Scientist: How does a nanobody grip a surface where greasy side chains lie beside charged groups and exposed backbone? That is the problem posed by this transport-associated OB type 2 domain-containing protein from Vibrio.

The target sequence is: MPSFPKTSHSWTVISPRLGLKVIDKSLLEAKQTGVPHDIWNDLFPNLTLETGEKITWSALSINNEEKSIVIEVTKSGRARVNHLPISSNLNIGDTIAFYFGDGLIKIFEWQ

The starting nanobody is: QLQLVESGGGLVQAGGSLRLSCTASGSTGPMGWFRQGPGKEREFVAVIRSKNGNTYYVDSVKGRFTISRDNAKNTLYLQMNSLKSEDTAVYYCAATTPANLVIFYWGKGTRVTVSS

The two are predicted to dock like this:
């Protein structure tokens, strides 16, 4: 039985679908984040992607800006979320929260 | 060690209201409510940011539930209106501390039962 919180790389999963992410350069500048395999099912309990697959969801930013985003598993097997509506006024090292609803990711401040 | 004590749970008819409270023994970072329904995993309900009071809710409760905080009393509230049978759950208060935003403290929970 999985126990929370669960920490993997820069993520801390507090409950199903709710993860805290420490902002890094990739998230802030490239608007993307990897999702470690050991927490994938915790964050995406109803989503299975094969290697090389992509799917389009929506994300809401801290400022309620909605944007189409891409969830993928790369050919090398790495899981990522791309095109995130992340504002440039956040700082590397800050913690933000992601709620992974089916088809919609909500992003909000955690401090 | 931060301690959290919930109160306010009970039996209520559908359409009714309840107010949950959670008192923290010390300084907190963000605080929130989570719930676990029968046979379900614990799920996020609402959170309030300690710094500016911004709130976030899961869609199923938005417009019906209001999270708020009284900083002077170090107390978190959840006002639950227009209750539905789906809201039946044990409600848990959760908080972090300013020193570590990823270490969570949990209350023991308070049971809310919504009857039709």
């Amino acid at each position: 039985m999985p126990s929370f919180p669960k920490t993997s790389h820069s993520w801390t999963v507090i409950s199903p679908r709710l993860g805290l992410k420490v902002i890094d350069k990739s998230l802030l500048e490239a608007k993307q984040t990897g999702v470690p395999h050991d927490i994938w099912n915790d964050l995406f309990p109803n989503l299975t992607l094969e290697t090389g697959e992509k799917i389009t969801w929506s994300a809401l930013s801290i400022n309620n800006e909605e944007k189409s985003i891409v969830i993928e598993v790369t050919k090398s097997g790495r899981a990522r979320v791309n095109h995130l509506p992340i504002s440039s006024n956040l700082n590397i090292g800050d913690t933000i929260a992601f709620y992974f609803g089916d088809g919609l990711i909500k992003i909000f401040e955690w401090q | 060690q931060l301690q959290l004590v919930e109160s306010g749970g009970g039996l209520v008819q559908a359409g009714g209201s309840l107010r949950l409270s959670c008192t923290a023994s010390g300084s907190t970072g963000p605080m929130g409510w989570f719930r676990q329904g029968p046979g379900k995993e614990r799920e996020f309900v609402a959170v309030i940011r300690s710094k500016n009071g911004n709130t976030y809710y899961v869609d199923s409760v938005k417009g019906r539930f209001t999270i708020s905080r009284d900083n002077a009393k170090n107390t978190l509230y959840l006002q639950m209106n227009s209750l539905k049978s789906e809201d039946t759950a044990v409600y848990y208060c959760a908080a972090t501390t300013p020193a570590n935003l990823v270490i969570f403290y949990w209350g023991k929970g308070t049971r809310v039962t919504v009857s039709s």

Colleague: The structures and outcomes here are all computed predictions, not laboratory measurements. Numbering is sequential along each chain, with no antibody scheme. Initially, binder Pro30, Val47, Leu101 and Phe104 surround target Trp110, while binder Arg49 forms a salt bridge with target Glu109. Each trial is compared with the parent, the best design so far.

Scientist: What does P98K+L101A do in CDR3, the third binding loop?

Colleague: Predicted binding is essentially unchanged, so the parent stays. Binder Ala101 loses leucine's backbone hydrogen bond to target Trp110 but packs against it and target Thr95, while the lysine hardly reaches the target. A new backbone bond from binder Tyr57 to target Lys106 may compensate.

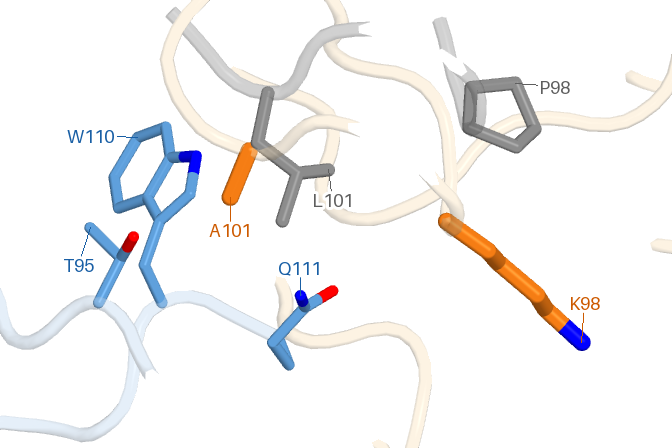
P98K+L101A, with old side chains gray, new ones orange, and target Thr95, Trp110 and Gln111 blue. These views use one predicted model apiece and draw its polar contacts as dashes; the text goes by what most predictions agree on, which may be fewer bonds.

Scientist: And F104Y, further along that loop?

Colleague: It is predicted to impair binding. Phenylalanine rests on target Ile14, Leu20 and Trp110, whereas the tyrosine variant cannot be placed reliably. Burying a hydroxyl in that greasy patch may be costly.

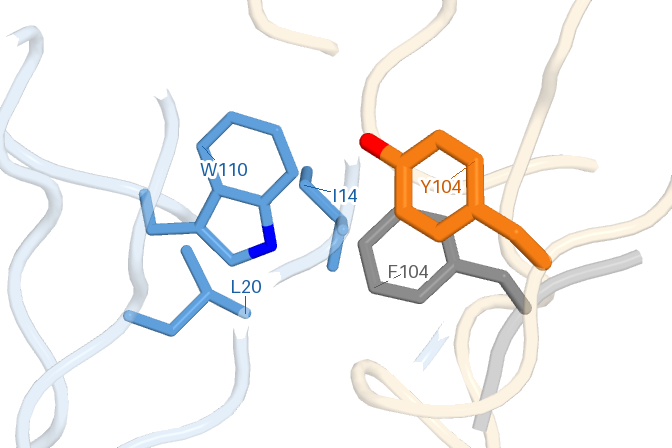
F104Y beside target Ile14, Leu20 and Trp110.

Scientist: What about T96S+F104I, at both ends of CDR3?

Colleague: It comes out far ahead in the prediction and becomes the parent. Isoleucine keeps only target Ile14 among phenylalanine's partners, and binder position 96 still just grazes target Trp110. A compact, branched side chain may fit more easily, but neither edit can be credited alone.

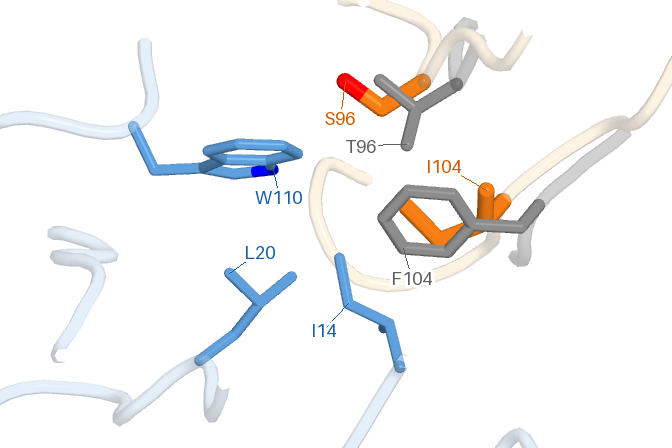
T96S+F104I with target Ile14, Leu20 and Trp110.

Scientist: How does P30Y+S50N fare, in CDR1 and CDR2?

Colleague: Predicted binding is greatly reduced. In the parent, proline lies against target Trp110 and Gln111, and serine brushes the latter. Larger residues might crowd this spot, though the variant gives no trustworthy structure to check.

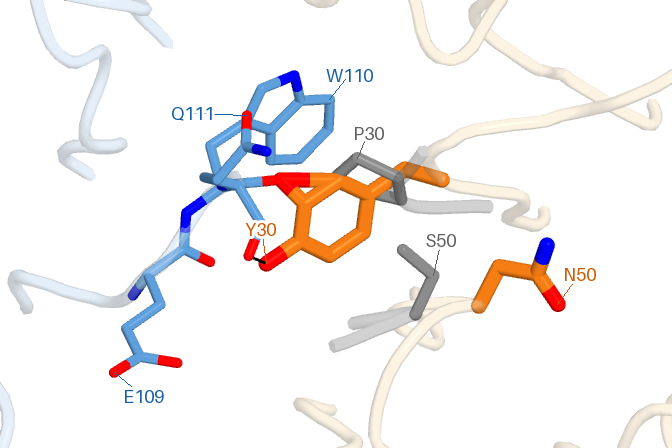
P30Y+S50N near target Glu109, Trp110 and Gln111.

Scientist: Back in CDR3, what of L101W+V102I?

Colleague: It is far inferior by the score. Tryptophan keeps the backbone bond to target Trp110 but loses leucine's packing there and on target Thr95. Binder position 102 moves from target Leu20 to Thr12. The bulkier pair seems to nestle less well.

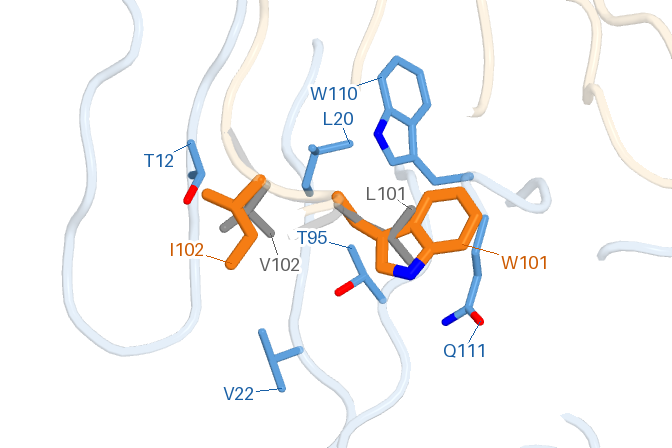
L101W+V102I among target Thr12, Leu20, Thr95 and Trp110.

Scientist: And V102Q by itself?

Colleague: It is predicted to be harmless, with no clear gain, so the parent stays. Glutamine exchanges valine's contact with target Leu20 for a hydrogen bond to target Thr12 and packing on target Val22, apparently an even trade.

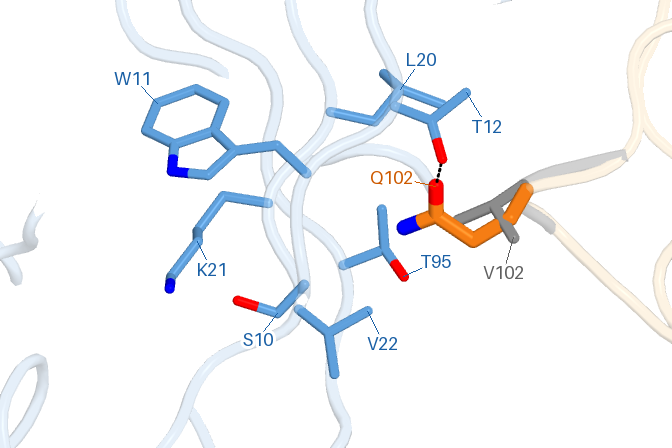
V102Q with target Thr12, Leu20 and Val22.

Scientist: What happens with V47I+V102N, which includes a framework position?

Colleague: It comes out behind in the prediction. Isoleucine retains target Phe108 and Trp110, while position 102 swaps target Leu20 for Thr12. Binder Tyr56 also loses target Tyr99 and Lys106. Either edit could be responsible.

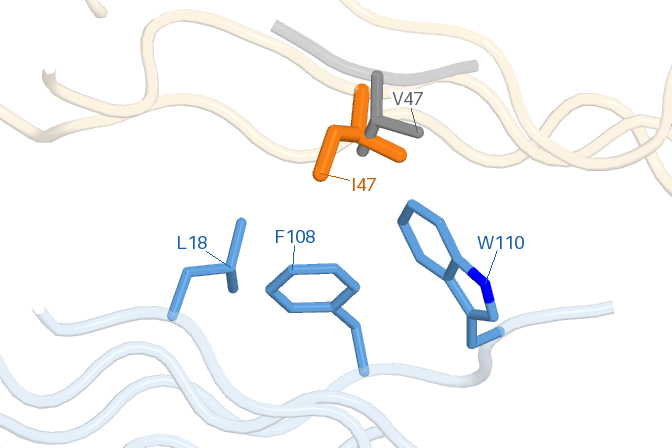
V47I beside target Leu18, Phe108 and Trp110.

Scientist: What about K51Q+L101I+V102D?

Colleague: It is predicted to be very harmful. The parent's leucine and valine cover target Thr95, Trp110 and Leu20, and its lysine skims target Gln111. The variant has no dependable placement, so a penalty for putting charge near target Leu20 is only a guess.

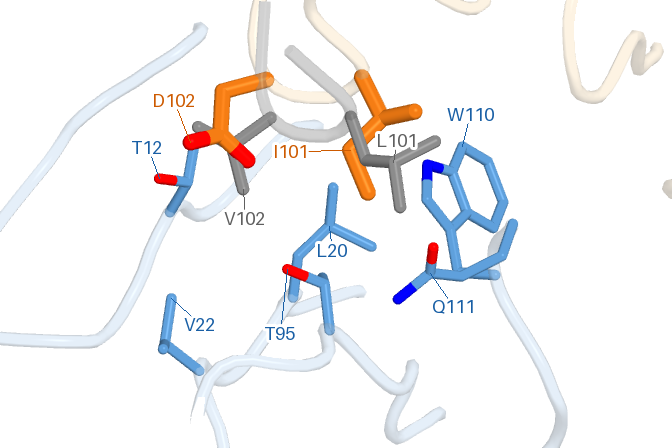
L101I+V102D near target Leu20, Thr95 and Trp110.

Scientist: And V102W+I104M?

Colleague: Predicted binding falls sharply. Tryptophan adds target Thr12 to valine's contact, and methionine adds target Trp110 to isoleucine's. However, the nanobody shifts, and its framework Phe34 and Phe44 lose target Ser15 and Leu18, respectively. Local gains may come at the expense of overall fit.

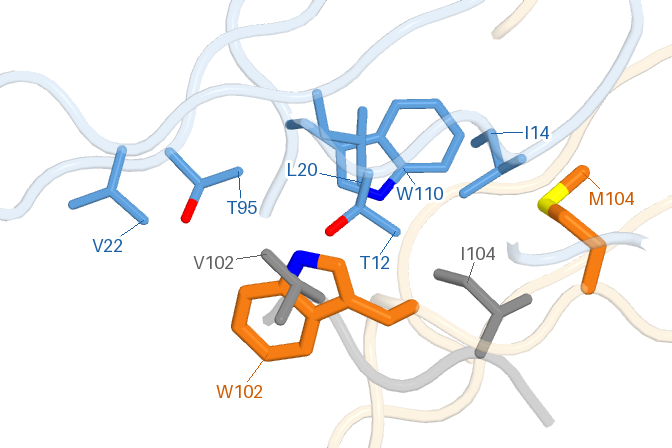
V102W+I104M with target Thr12, Ile14, Leu20 and Trp110.

Scientist: How does V102I+I104L compare?

Colleague: It is inferior by the score. Both positions keep their partners, target Leu20 and Ile14, and binder Ile102 adds target Thr12. Yet binder Leu101 stops packing against target Trp110, suggesting that even conservative changes of shape disturb neighbours.

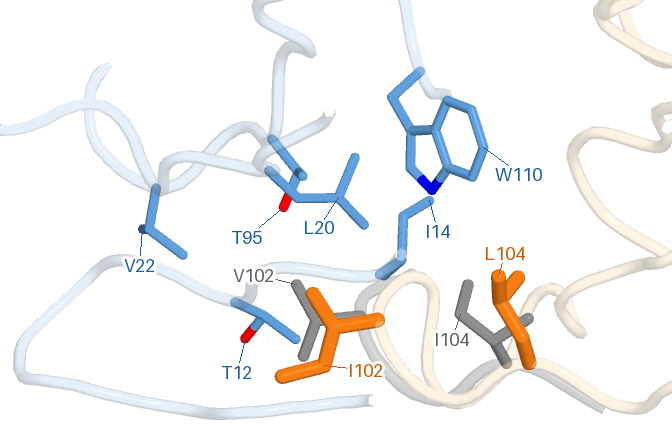
V102I+I104L among target Thr12, Ile14, Leu20 and Trp110.

Scientist: What does V102Y do?

Colleague: It is predicted to impair binding severely. Tyrosine leaves target Leu20 for target Thr12, Val22 and Thr95, hydrogen bonding to the last, while binder Tyr56 loses target Tyr99. Despite its added contacts, the ring may fit this space poorly.

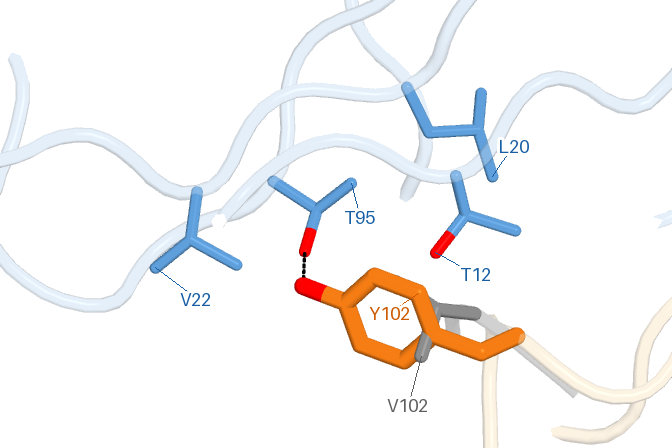
V102Y beside target Thr12, Leu20, Val22 and Thr95.

Scientist: And R49S+K51S+V102M, spanning CDR2 and CDR3?

Colleague: Predicted binding is improved, making this the parent. Arginine's salt bridge to target Glu109 disappears, but binder Ser49 and Ser50 now hydrogen bond to the backbone of target Gln111, which binder Ser51 only grazes. Methionine keeps target Leu20 and adds Thr12 and Thr95. Smaller residues may let CDR2 approach the target's tail, though the edits are not separated here.

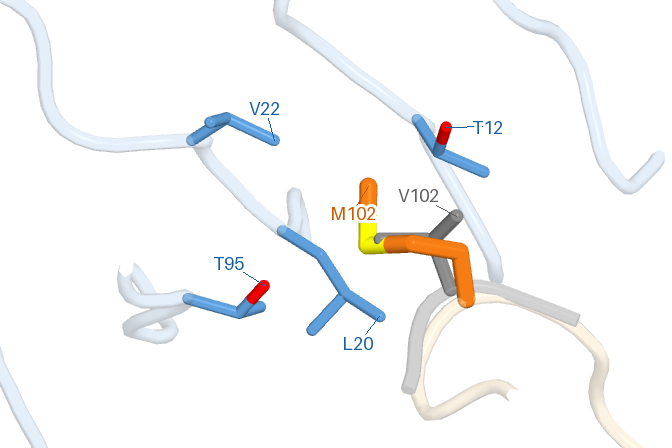
V102M with target Thr12, Leu20 and Thr95.

Scientist: What follows from S50T+I104W?

Colleague: It lands far behind in the prediction. Threonine keeps the backbone pairing with target Gln111 but loses serine's additional hydrogen bond. Tryptophan adds target Leu20 to Ile14 and Trp110, while binder Phe44 loses target Phe108. Extra bulk at either site could be the cause.

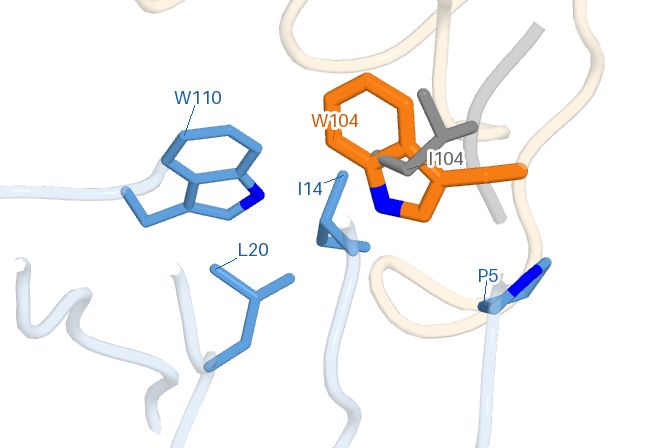
I104W near target Ile14, Leu20 and Trp110.

Scientist: And P30N alone?

Colleague: It is predicted to be very harmful. Asparagine still touches target Trp110 and hydrogen bonds to the backbone of target Glu109 and Gln111. But proline's packing on target Gln111 goes, as do contacts made by binder Phe44, Val47 and Ser49. Proline's rigid ring may keep this region aligned.

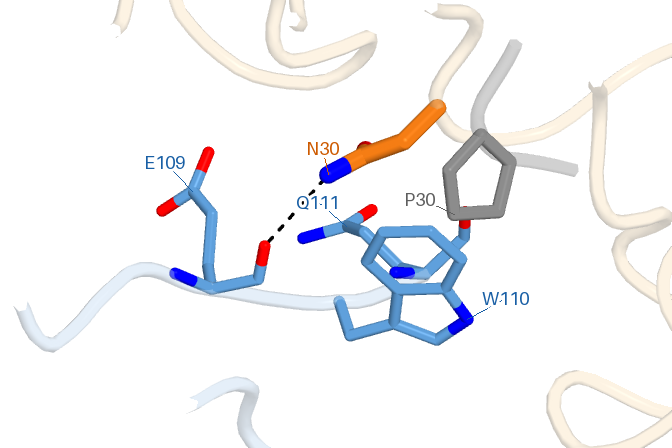
P30N beside target Glu109, Trp110 and Gln111.

Scientist: What about the reversion M102V?

Colleague: It is predicted to improve binding greatly and becomes the parent. Valine keeps target Thr12 and Leu20 and gives up target Thr95, which binder Leu101 takes in place of target Gln111. The shorter side chain may leave its neighbour room. This also suggests that R49S+K51S helped earlier despite the methionine.

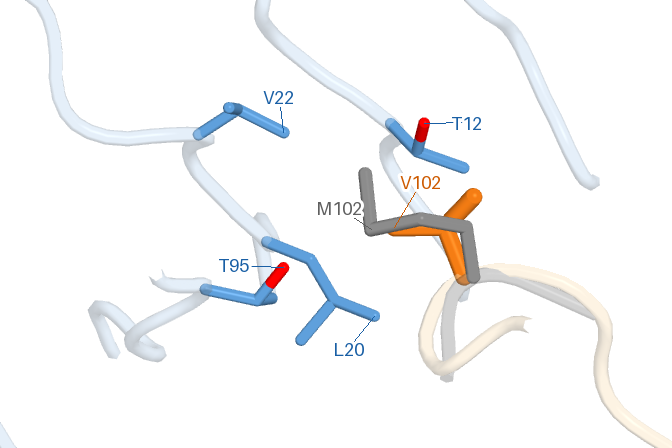
M102V with target Thr12, Leu20 and Thr95.

Scientist: How does S49H+Y56K+I104L fare?

Colleague: It is far inferior by the score. Just past CDR2, lysine keeps target Phe108 and bonds to target Asn64, but loses tyrosine's hold on target Lys106 and Glu109. Histidine bonds to the backbone of target Glu109 instead of Gln111, binder Ser50 loses its bonds, and leucine lacks isoleucine's contact with target Trp110. Any of these could matter.

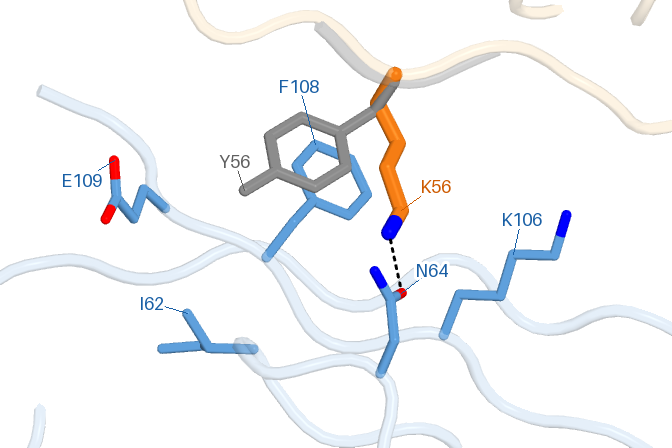
Y56K among target Asn64, Lys106, Phe108 and Glu109.

Scientist: And S51D+Y56I+V102P?

Colleague: Predicted binding is much reduced. Aspartate loses the hydrogen bond that binder Ser51 makes to target Gln111 in this parent. Isoleucine cannot replace tyrosine's bond to target Glu109, and proline keeps target Leu20 but not Thr12. The whole nanobody shifts, perhaps because these anchors go together.

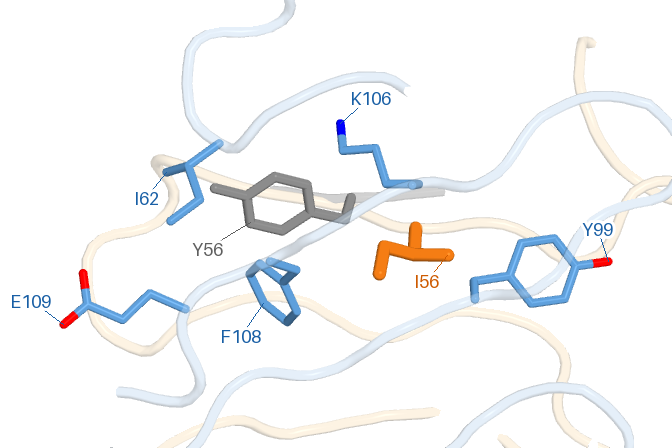
Y56I near target Tyr99, Lys106, Phe108 and Glu109.

Scientist: What of N52L+Y56N+S96D?

Colleague: It comes out far behind in the prediction. Binder positions 52 and 56 both lose hydrogen bonds to target Glu109, and the new asparagine touches only target Phe108. Aspartate bonds to target Trp110, which serine merely brushed, but that apparently cannot compensate.

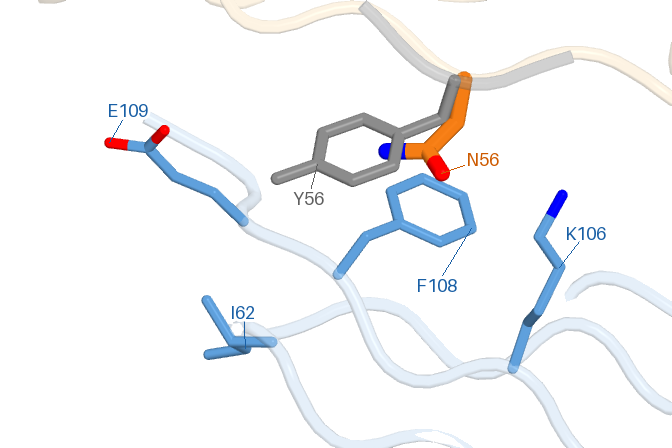
Y56N beside target Lys106, Phe108 and Glu109.

Scientist: And S49D+S50R+Y56R?

Colleague: It is predicted to impair binding. Aspartate keeps serine's bond to target Gln111 but brings negative charge near target Glu109, and binder Arg50 retains only the backbone pairing. Binder Arg56 trades target Glu109 for bonds to target Ser61, Asn64 and Ile107. Repulsion may contribute, but it is not isolated.

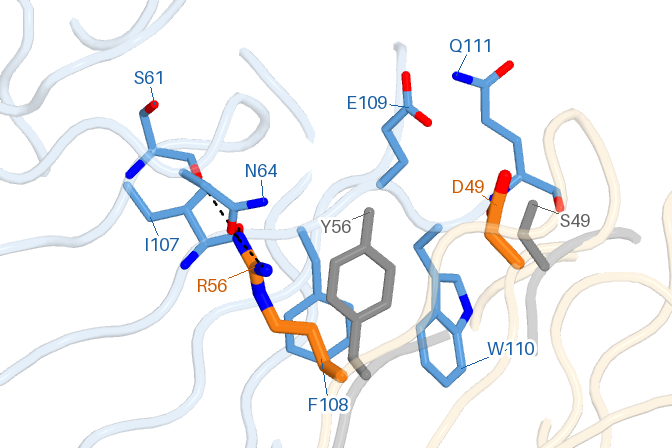
S49D+Y56R with target Ser61, Asn64, Ile107, Glu109 and Gln111.

Scientist: Which design ranks highest overall?

Colleague: The one carrying R49S+K51S+T96S+F104I, with a confidently modelled interface and predicted binding far better than the start: QLQLVESGGGLVQAGGSLRLSCTASGSTGPMGWFRQGPGKEREFVAVISSSNGNTYYVDSVKGRFTISRDNAKNTLYLQMNSLKSEDTAVYYCAASTPANLVIIYWGKGTRVTVSS

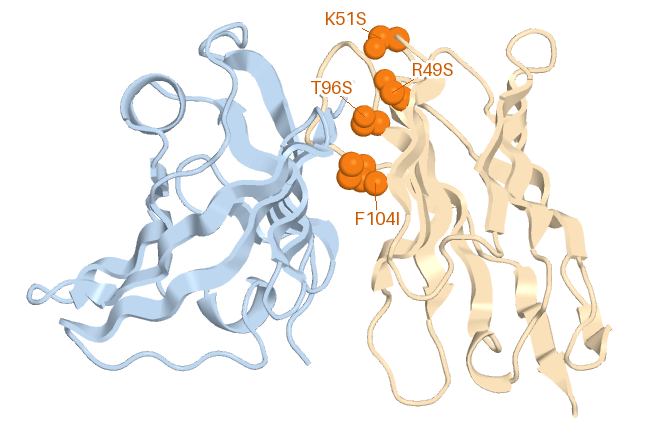
The final complex, with the target pale blue, the binder pale orange and side chains differing from the start as orange spheres.

Scientist: So what does this target want from a binder?

Colleague: The predictions favor close nonpolar packing. Binder Pro30, Val47, Leu101 and Ile104 surround target Trp110, while binder Phe34 and Phe44 cover the strand surface around target Leu18. Binder position 102 suits valine against target Thr12 and Leu20. Glutamine is tolerated there, but methionine and tyrosine are costly, so size alone is not the rule.

In CDR2, they favor small, neutral hydrogen bonders: binder Ser49, Ser50 and Ser51 facing target Gln111, and binder Asn52 and Asn54 facing target Glu109. Binder Tyr56 joins both chemistries, lying on target Phe108 while bonding to target Glu109, although its replacements all come with other edits.

They disfavor replacing binder Pro30, and designs with large aromatic rings at binder positions 101, 102 or 104 rank lower. Added contacts at one residue are a poor guide when its neighbours lose theirs.